Mutating a minibinder against an NlpE C-terminal OB domain

The target is the NlpE C-terminal OB domain-containing protein from Cytophagales.

Target sequence: MNKLFYALLLIGLFSACHEREIHCDEGEGQRFEVKNQEGWVFFDDRFDTYVVRHHVEGTIDSFRTYIICNVTNELKDEEQSILFSGEAQPLKKKHQPSMLIAGEEFFVISLREVMLAPHEQQI

Starting binder sequence: SRRLRRLIRRLKRKVARTLRVAYRTYREARREGVSEETLERALDFIQGHERGVFGNPGVTPKQLRFAIWFLVNAIKFLRLQIEQARARRQ

The two are predicted to dock like this:
């Protein structure tokens, strides 16, 4: 009797412990497509996962930080420039950090296509 | 470590080269008639990253790579402003 009760409790605790990552459903508002955009991939301690940061063309200091909800092993080589495509959505306000770069906006993205893009070609 | 110090020196040289391109592009933007407000914001941005690298004895490779990335974006921004200024004169 007591062993069955503890087993059910362990199953519940185990399930709760597996929900530590930002999931693709952590966005809100209108979904949109990102096609063949340049960005810098890095591990962001604010979200405890990998993001890609995109500089908004035509601005000096507007940046979009896309939290990658479907991280692959290839993306874990931090500090690399990529060309990326996927479906994105604004990050829910409750998940936005209190410390940000001026002009930074946050999104969740499910990546479909990724290519390495040498950042030195940009100058 | 020795390898880390060599990496930092290499990255600092790359920052310096990128800064030279950024300042050259800034001067070209001024010559092409890009607005004074835009020029001021771009200069402040470039100088801020320069200070963040060379005014920081504890700068890390991650910070240096970020500085390069930001400066390349500033160069691209200024080049777009130059193209727009030239188009307005055509």
């Amino acid at each position: 009797m007591n062993k069955l009760f503890y087993a059910l409790l362990l199953i519940g605790l185990f399930s709760a412990c597996h929900e530590r990552e930002i999931h693709c459903d952590e966005g809100e508002g209108q979904r949109f497509e990102v096609k063949n955009q340049e960005g810098w991939v890095f591990f962001d301690d604010r979200f405890d996962t990998y993001v890609v940061r995109h500089h908004v063309e035509g601005t000096i200091d507007s940046f979009r930080t896309y939290i990658i909800c479907n991280v692959t092993n290839e993306l874990k080589d931090e500090e690399q420039s990529i060309l990326f495509s996927g479906e994105a959505q604004p990050l829910k306000k409750k998940h936005q950090p209190s410390m940000l770069i001026a002009g930074e906006e946050f999104f969740v993205i499910s990546l479909r296509e990724v290519m390495l893009a040498p950042h030195e070609q940009q100058i | 470590s020795r390898r880390l110090r060599r990496l930092i020196r290499r990255l600092k040289r790359k920052v310096a080269r990128t800064l030279r391109v950024a300042y050259r592009t800034y001067r070209e933007a001024r010559r092409e008639g890009v607005s004074e407000e835009t020029l001021e914001r771009a200069l402040d941005f470039i100088q801020g990253h320069e200070r963040g690298v060379f005014g920081n004895p504890g700068v890390t490779p991650k910070q240096l790579r970020f500085a390069i990335w930001f400066l390349v974006n500033a160069i691209k921004f200024l080049r777009l402003q130059i193209e727009q200024a030239r188009a307005r004169r055509q």

Every structure and effect on binding here is a computed estimate, not a measurement.

After the binder mutations A42S+N73D, does it hold the target more or less avidly? Result: less avidly, the prediction suggests. In the starting design, binder Ala42 on helix 2 grazes target Ile60, and Asn73 on helix 3 rests against target His55. The new design has no reliable placement, so neither mutation can be singled out. The starting design remains the parent sequence, the best so far and the basis for the next design.

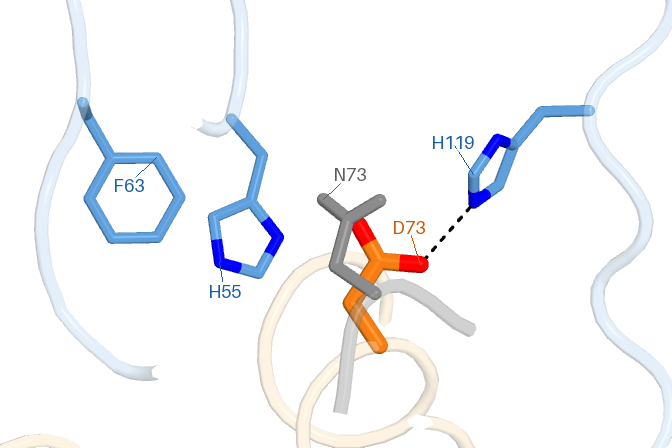
N73D near target His55, Phe63 and His119, with the old side chain gray, the new one orange and target residues blue. Each close-up shows one of several predicted models, with close polar atoms joined by dashes; the description keeps to bonds found in a majority of the models.

Where does N73Y stand relative to the parent sequence? Result: behind it in predicted binding. Tyrosine puts a large ring where a compact amide meets target His55, and the binder's position becomes uncertain. The ring may be a poor fit for that space.

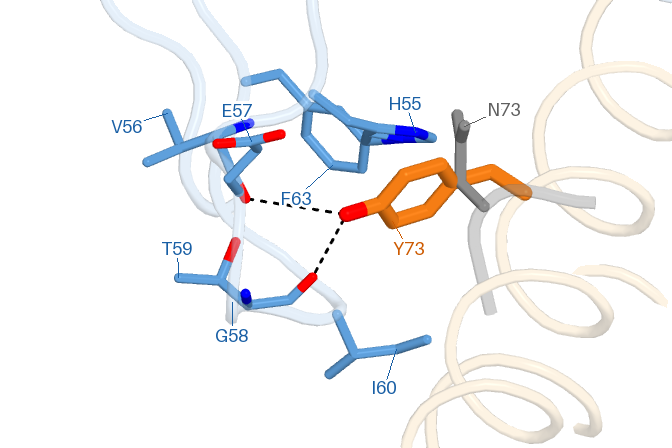
N73Y with target His55, the Val56 to Ile60 stretch and Phe63.

Is F77M positive, negative or null for affinity? Result: strongly negative, as modelled. Binder Phe77 lies against the target loop of Gly58, Thr59 and Ile60. Methionine is also hydrophobic, but it is flexible and has no flat face, and with it no dependable complex emerges. The shape of the side chain seems to matter here.

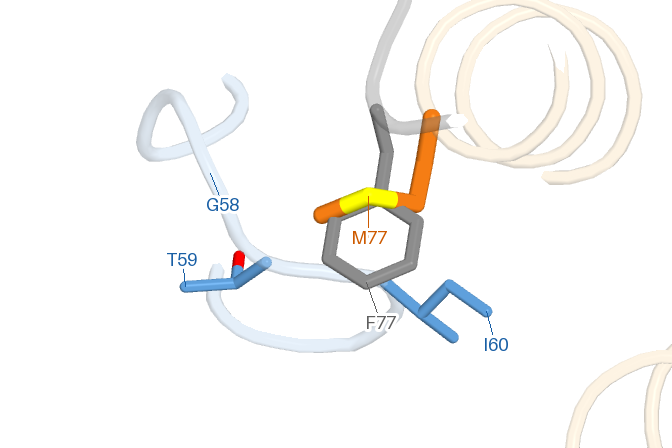
F77M beside target Gly58, Thr59 and Ile60.

Does R65L+F70L raise binding? Result: no, it lowers predicted binding. Binder Arg65 leans on target Trp40 and forms a salt bridge with Glu79, while binder Phe70 touches target Phe63 and Ile101. Leucine cannot supply the charge of the first or the ring of the second. The docking is now unresolved, and either loss could be responsible.

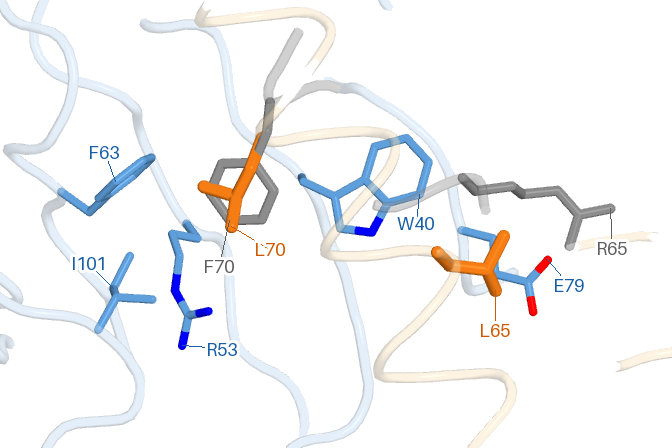
R65L+F70L among target Trp40, Arg53, Phe63, Glu79 and Ile101.

Would you expect F66Y+F77L to destabilise the complex? Result: yes, the computed complex is much less stable. Binder Phe66 sits against the target's aromatic Trp40 and Phe42, and tyrosine adds a hydroxyl there. Leucine meanwhile removes the ring that covers the target's Gly58 to Ile60 loop. No trustworthy arrangement is found to show which matters more.

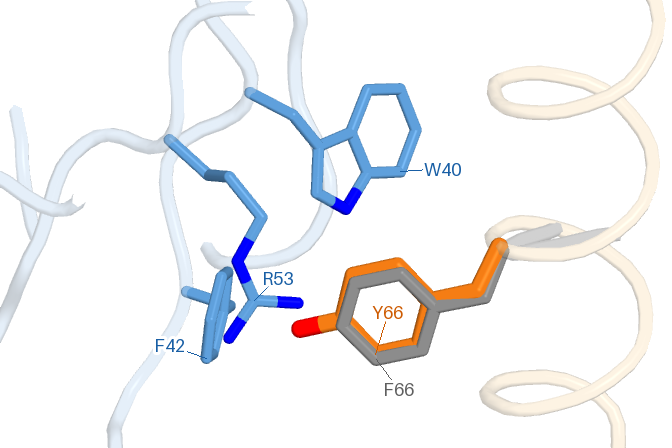
F66Y, laid onto the earlier design's pose, with target Trp40, Phe42 and Arg53.

Should K14A+R65I bind worse than the parent sequence? Result: yes, it is predicted to bind far worse. Binder Lys14, on helix 1, has no lasting contact with the target, whereas Arg65 reaches target Trp40 and Glu79. As with leucine at 65, the binder finds no clear seat. The missing salt bridge is a plausible cause, though neither design changes Arg65 alone.

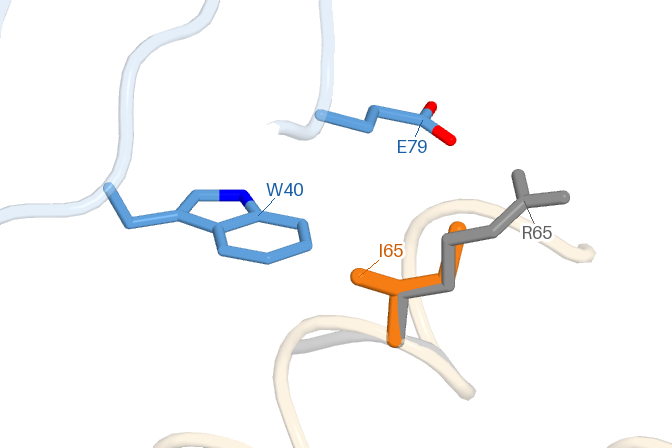
R65I, laid onto the earlier design's pose, with target Trp40 and Glu79.

After F45N+F77Y, is binding more or less avid? Result: less avid, by prediction. Binder Phe45 reaches from helix 2 to target Ile60, Asp61 and Phe63, a surface that small, polar asparagine would cover poorly. Tyrosine at 77 keeps a ring for the target's Gly58 to Ile60 loop but adds a hydroxyl. The placement is too uncertain to separate these effects.

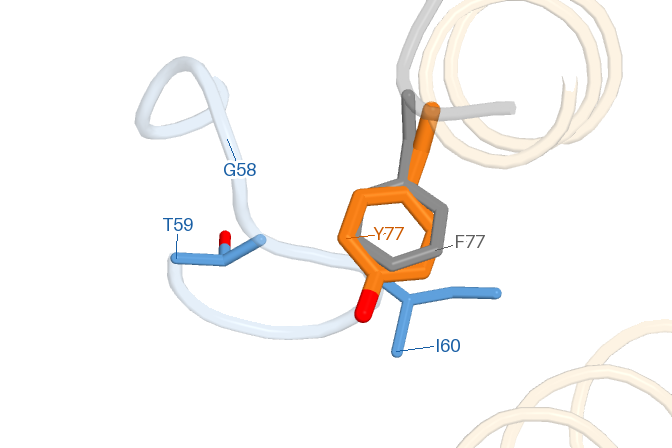
F77Y next to target Gly58, Thr59 and Ile60.

Where does F66Y alone stand against the parent sequence? Result: behind it in computed binding, again without a settled pose. A hydroxyl close to target Trp40 and Phe42 may crowd them, or be buried without a hydrogen-bond partner. The loss is smaller than for F66Y+F77L, which suggests that leucine at 77 carries its own cost.

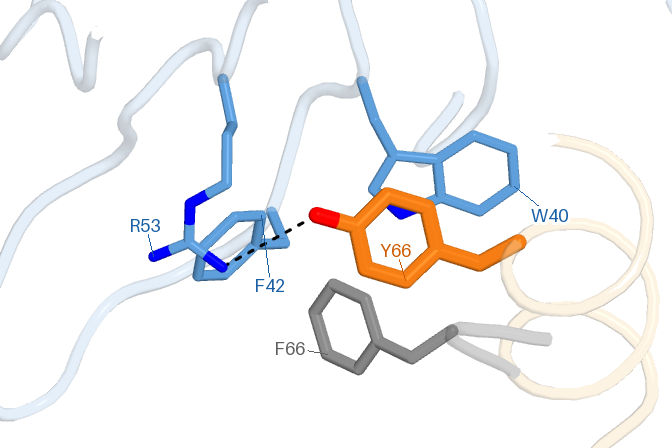
F66Y with target Trp40, Phe42 and Arg53.

Would you rate N73S positive, negative or null for affinity? Result: negative, most likely, in the prediction. Serine stays polar but may be too short to meet target His55 as binder Asn73 does, and the complex is poorly defined. With both a larger and a smaller residue falling behind, asparagine's particular size and shape appear to suit this spot.

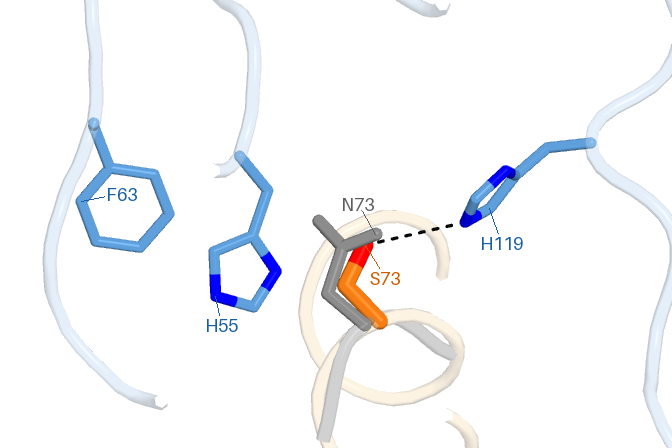
N73S near target His55, Phe63 and His119.

Does F70R raise binding? Result: it does, and the predicted gain is large. Binder Phe70 offers only a nonpolar surface to target Phe63 and Ile101. Arg70 still lies against Phe63, now also touches Asp61, and hydrogen-bonds to the backbone of Asp61 and Ala102. Arginine probably suits this site because its long stem can pack while its tip satisfies backbone carbonyls, which a phenyl ring cannot do.

The neighbours adjust as well. Binder Phe66 gains contact with target Arg53 and Phe63, and binder Lys62 exchanges its hydrogen bond to the backbone of target Phe43 for a salt bridge with Asp45. This design becomes the parent sequence.

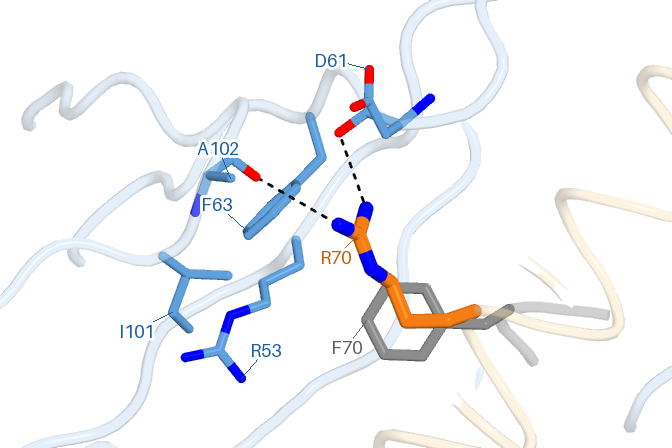
F70R among target Arg53, Asp61, Phe63, Ile101 and Ala102.

Would you expect L80Q to destabilise the complex? Result: no, modelled stability stays about the same. Binder Leu80 only brushes target Gly58, and glutamine just as lightly brushes Glu57 and Gly58. A position on the rim presumably buries too little surface for polarity to matter. The parent sequence keeps leucine.

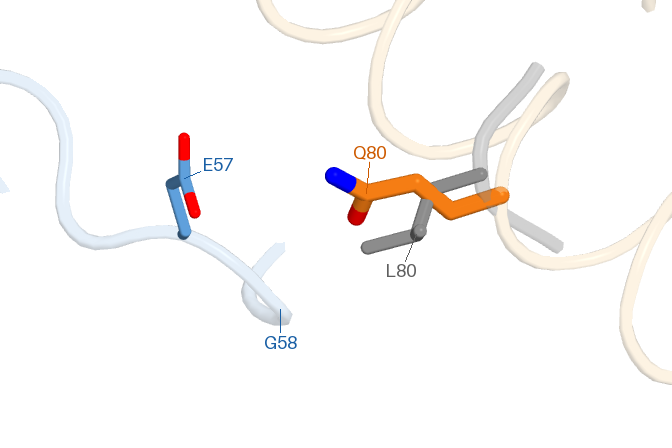
L80Q beside target Glu57 and Gly58.

Should W69D+K76R bind worse than the parent sequence? Result: yes, far worse, according to the prediction. Binder Trp69 spreads across target Trp40, Phe42, Arg53, His54, His55 and Phe63, while binder Lys76 pairs with target Glu38. Arginine preserves that positive charge, but aspartate puts a small, charged group into a largely aromatic site. No credible docking remains. Losing tryptophan is the likelier cause, although it is not tested alone.

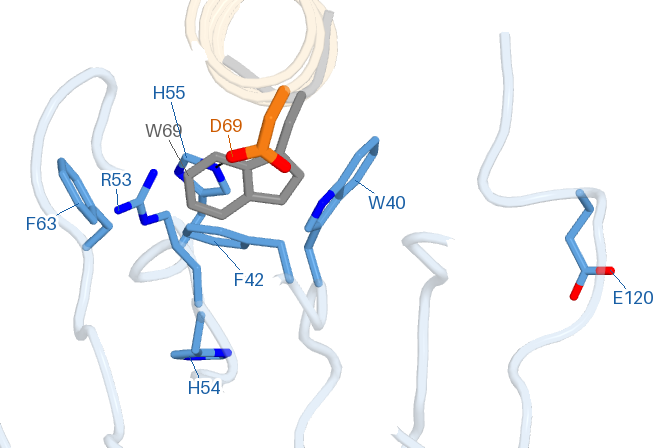
W69D with target Trp40, Phe42, Arg53, His54, His55 and Phe63.

After G52A+K62Q, does the binder hold on more or less avidly? Result: more avidly, as computed. Binder Gln62 gives up lysine's salt bridge with target Asp45 and hydrogen-bonds to the backbone of target Phe43, while binder Arg65 gains a salt bridge with target Glu78. Position 52 has no persistent target contact as either residue, though alanine generally favors a helix more than glycine and could steady helix 2. The credit belongs to the pair, and both join F70R in the parent sequence.

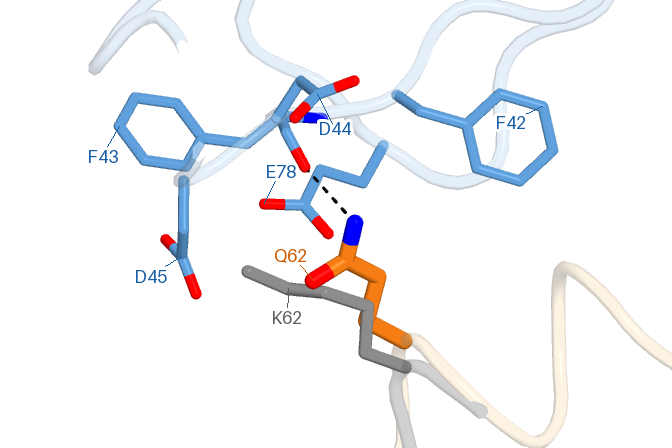
K62Q near target Phe42, Phe43, Asp44, Asp45 and Glu78.

Where does W69Y+N73Q stand relative to this parent sequence? Result: far behind in predicted binding. Tyrosine is aromatic but smaller than binder Trp69, so it may not span the site from target Trp40 to Phe63. Glutamine lengthens the amide next to target His55. Both mutations alter the same patch, and the binder can no longer be placed with assurance, so the blame cannot be divided.

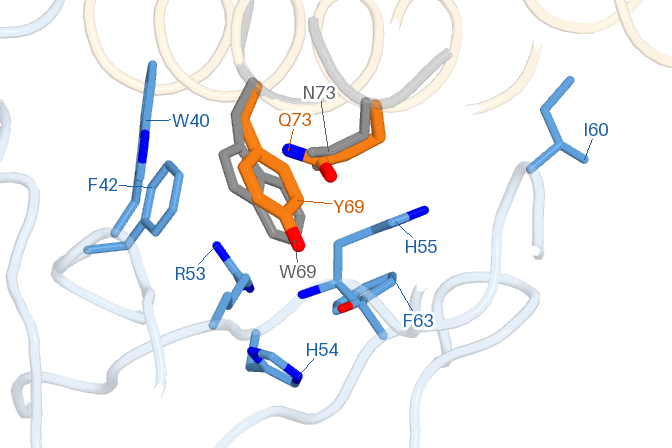
W69Y+N73Q, laid onto the earlier design's pose, with target Trp40, Phe42, Arg53, His55 and Phe63.

Is F66W+F77W positive, negative or null for affinity? Result: negative, as modelled. Binder Phe66 now contacts target Phe42, Arg53, Phe63 and Ile101, and tryptophan keeps these except Phe42. At 77, tryptophan meets the same target Gly58, Thr59 and Ile60 as before. The larger rings reach nothing new, and one or both may fit less snugly.

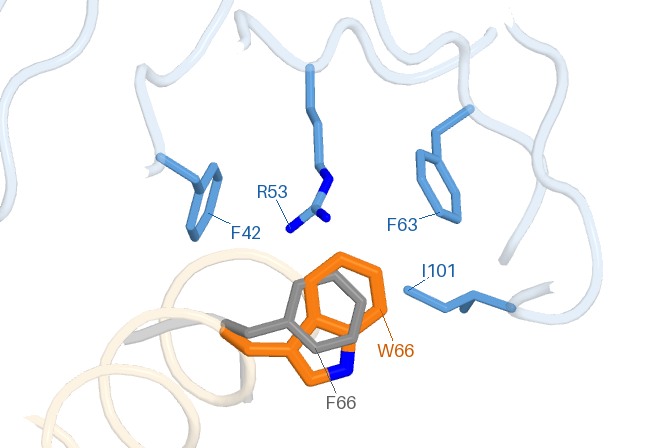
F66W among target Phe42, Arg53, Phe63 and Ile101.

Does I68V+R79M raise binding? Result: no, predicted binding is essentially flat. Valine at binder position 68 still rests on target Trp40, as isoleucine does, so the extra carbon seems dispensable. Binder Arg79 only skims target Ile123, and methionine makes no regular contact. Neither mutation is carried forward.

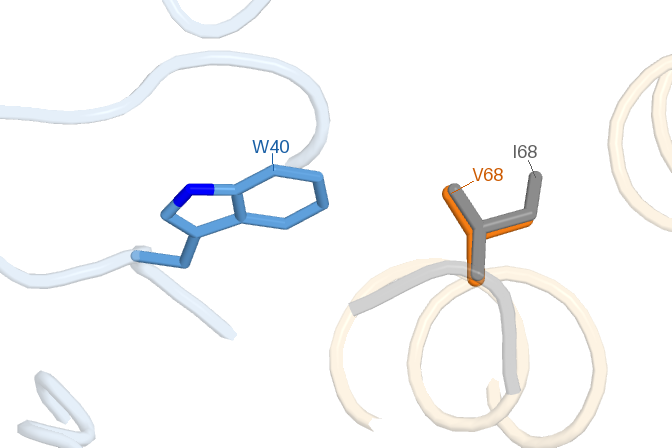
I68V against target Trp40.

Would you expect I68Y+R70N to destabilise the complex? Result: yes, severely, in the prediction. Asparagine is probably too short to reproduce the hydrogen bonds from binder Arg70 to the backbone of target Asp61 and Ala102. Tyrosine at 68 also brings much more bulk against target Trp40. Either could account for the failure to find a convincing pose.

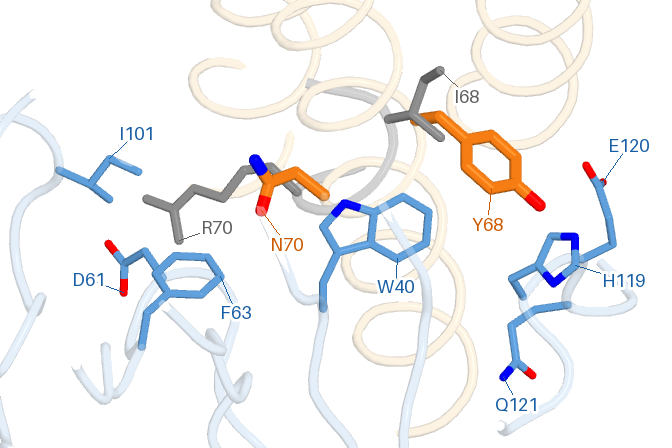
I68Y+R70N with target Trp40, Asp61, Phe63 and Ile101.

Should Q62K+R79Y bind worse than the parent sequence? Result: yes, it is expected to bind worse. The restored binder Lys62 keeps the hydrogen bond to the backbone of target Phe43 and adds a salt bridge with Glu78. However, binder Arg65 loses its own bridge to Glu78, and binder Trp69 loses touch with target Phe42. Tyr79 gives up arginine's light contact with target Ile123. Lysine may be competing with Arg65 for the same carboxylate, though the tyrosine could also contribute.

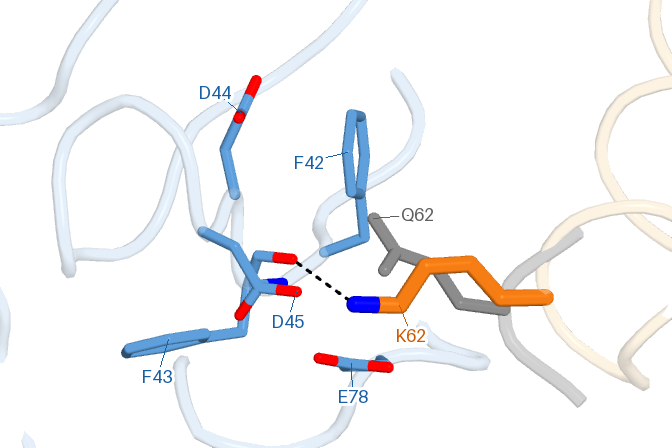
Q62K near target Phe42, Phe43, Asp44, Asp45 and Glu78.

After F77D, is binding more or less avid? Result: less avid, the modelling indicates. Binder Asp77 still touches target Thr59 and Ile60 but no longer Gly58. Elsewhere, binder Val72 picks up target Gln121 and binder Arg65 loses its salt bridge with target Glu78. Aspartate presumably covers the loop less well than phenylalanine, although the contacts do not explain why methionine fares worse still in the earlier parent sequence.

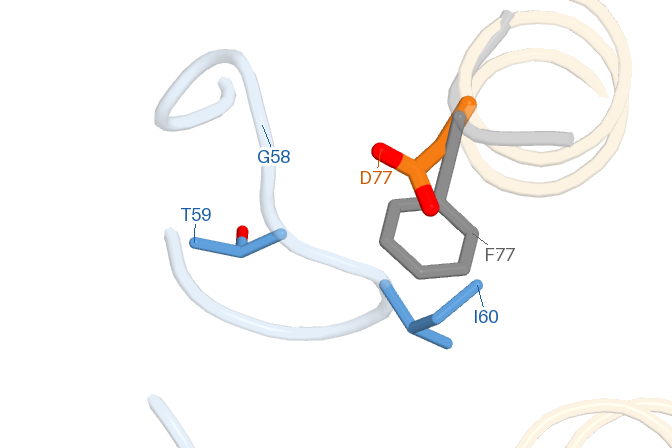
F77D beside target Gly58, Thr59 and Ile60.

The best design overall carries G52A+K62Q+F70R. It has a confidently modelled interface and is predicted to bind far better than the starting design.

Final binder sequence: SRRLRRLIRRLKRKVARTLRVAYRTYREARREGVSEETLERALDFIQGHERAVFGNPGVTPQQLRFAIWRLVNAIKFLRLQIEQARARRQ

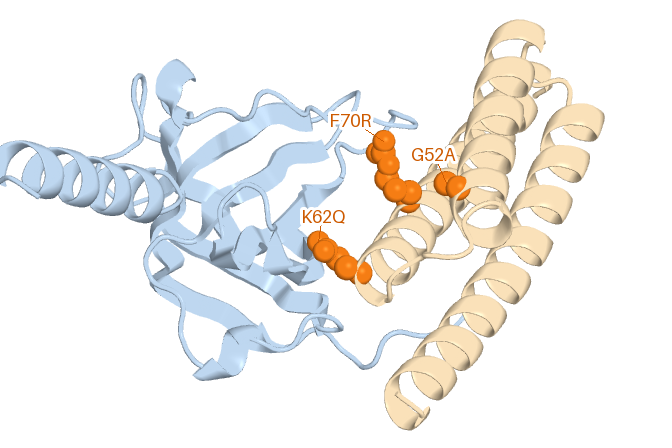
The whole final complex, with the target pale blue, the binder pale orange and the side chains that differ from the start as orange spheres.

What, then, does this target want? The predictions favor a binder whose helix 3 lays fitted aromatic rings on the target's strands: Trp69 over the patch of Trp40, Phe42, Arg53, His54, His55 and Phe63, with Phe66 beside it. Binder Phe77 covers the target's Gly58 to Ile60 loop, and Phe45 approaches Ile60 and Asp61 from helix 2. Binder Asn73 is preferred against target His55, and an aliphatic residue such as isoleucine or valine at 68 suits target Trp40.

Around this core, the predictions favor well-placed polar groups. The clearest is binder Arg70, which reaches the backbone of target Asp61 and Ala102. Binder Gln62, favored together with Ala52, bonds to the backbone of target Phe43, while binder Arg65 pairs with target Glu78 and Glu79. In the final model, binder Arg10 and Arg41 also form salt bridges with target Glu79 and Asp61, respectively, though neither is tested by mutation.

The predictions argue against resizing the core aromatics or adding hydroxyls to them, replacing Asn73, and shortening or neutralising the arginines at 65 and 70, with the caution that many of these mutations appear only in pairs. Binder positions 79 and 80, at the rim, look more tolerant but show no gain.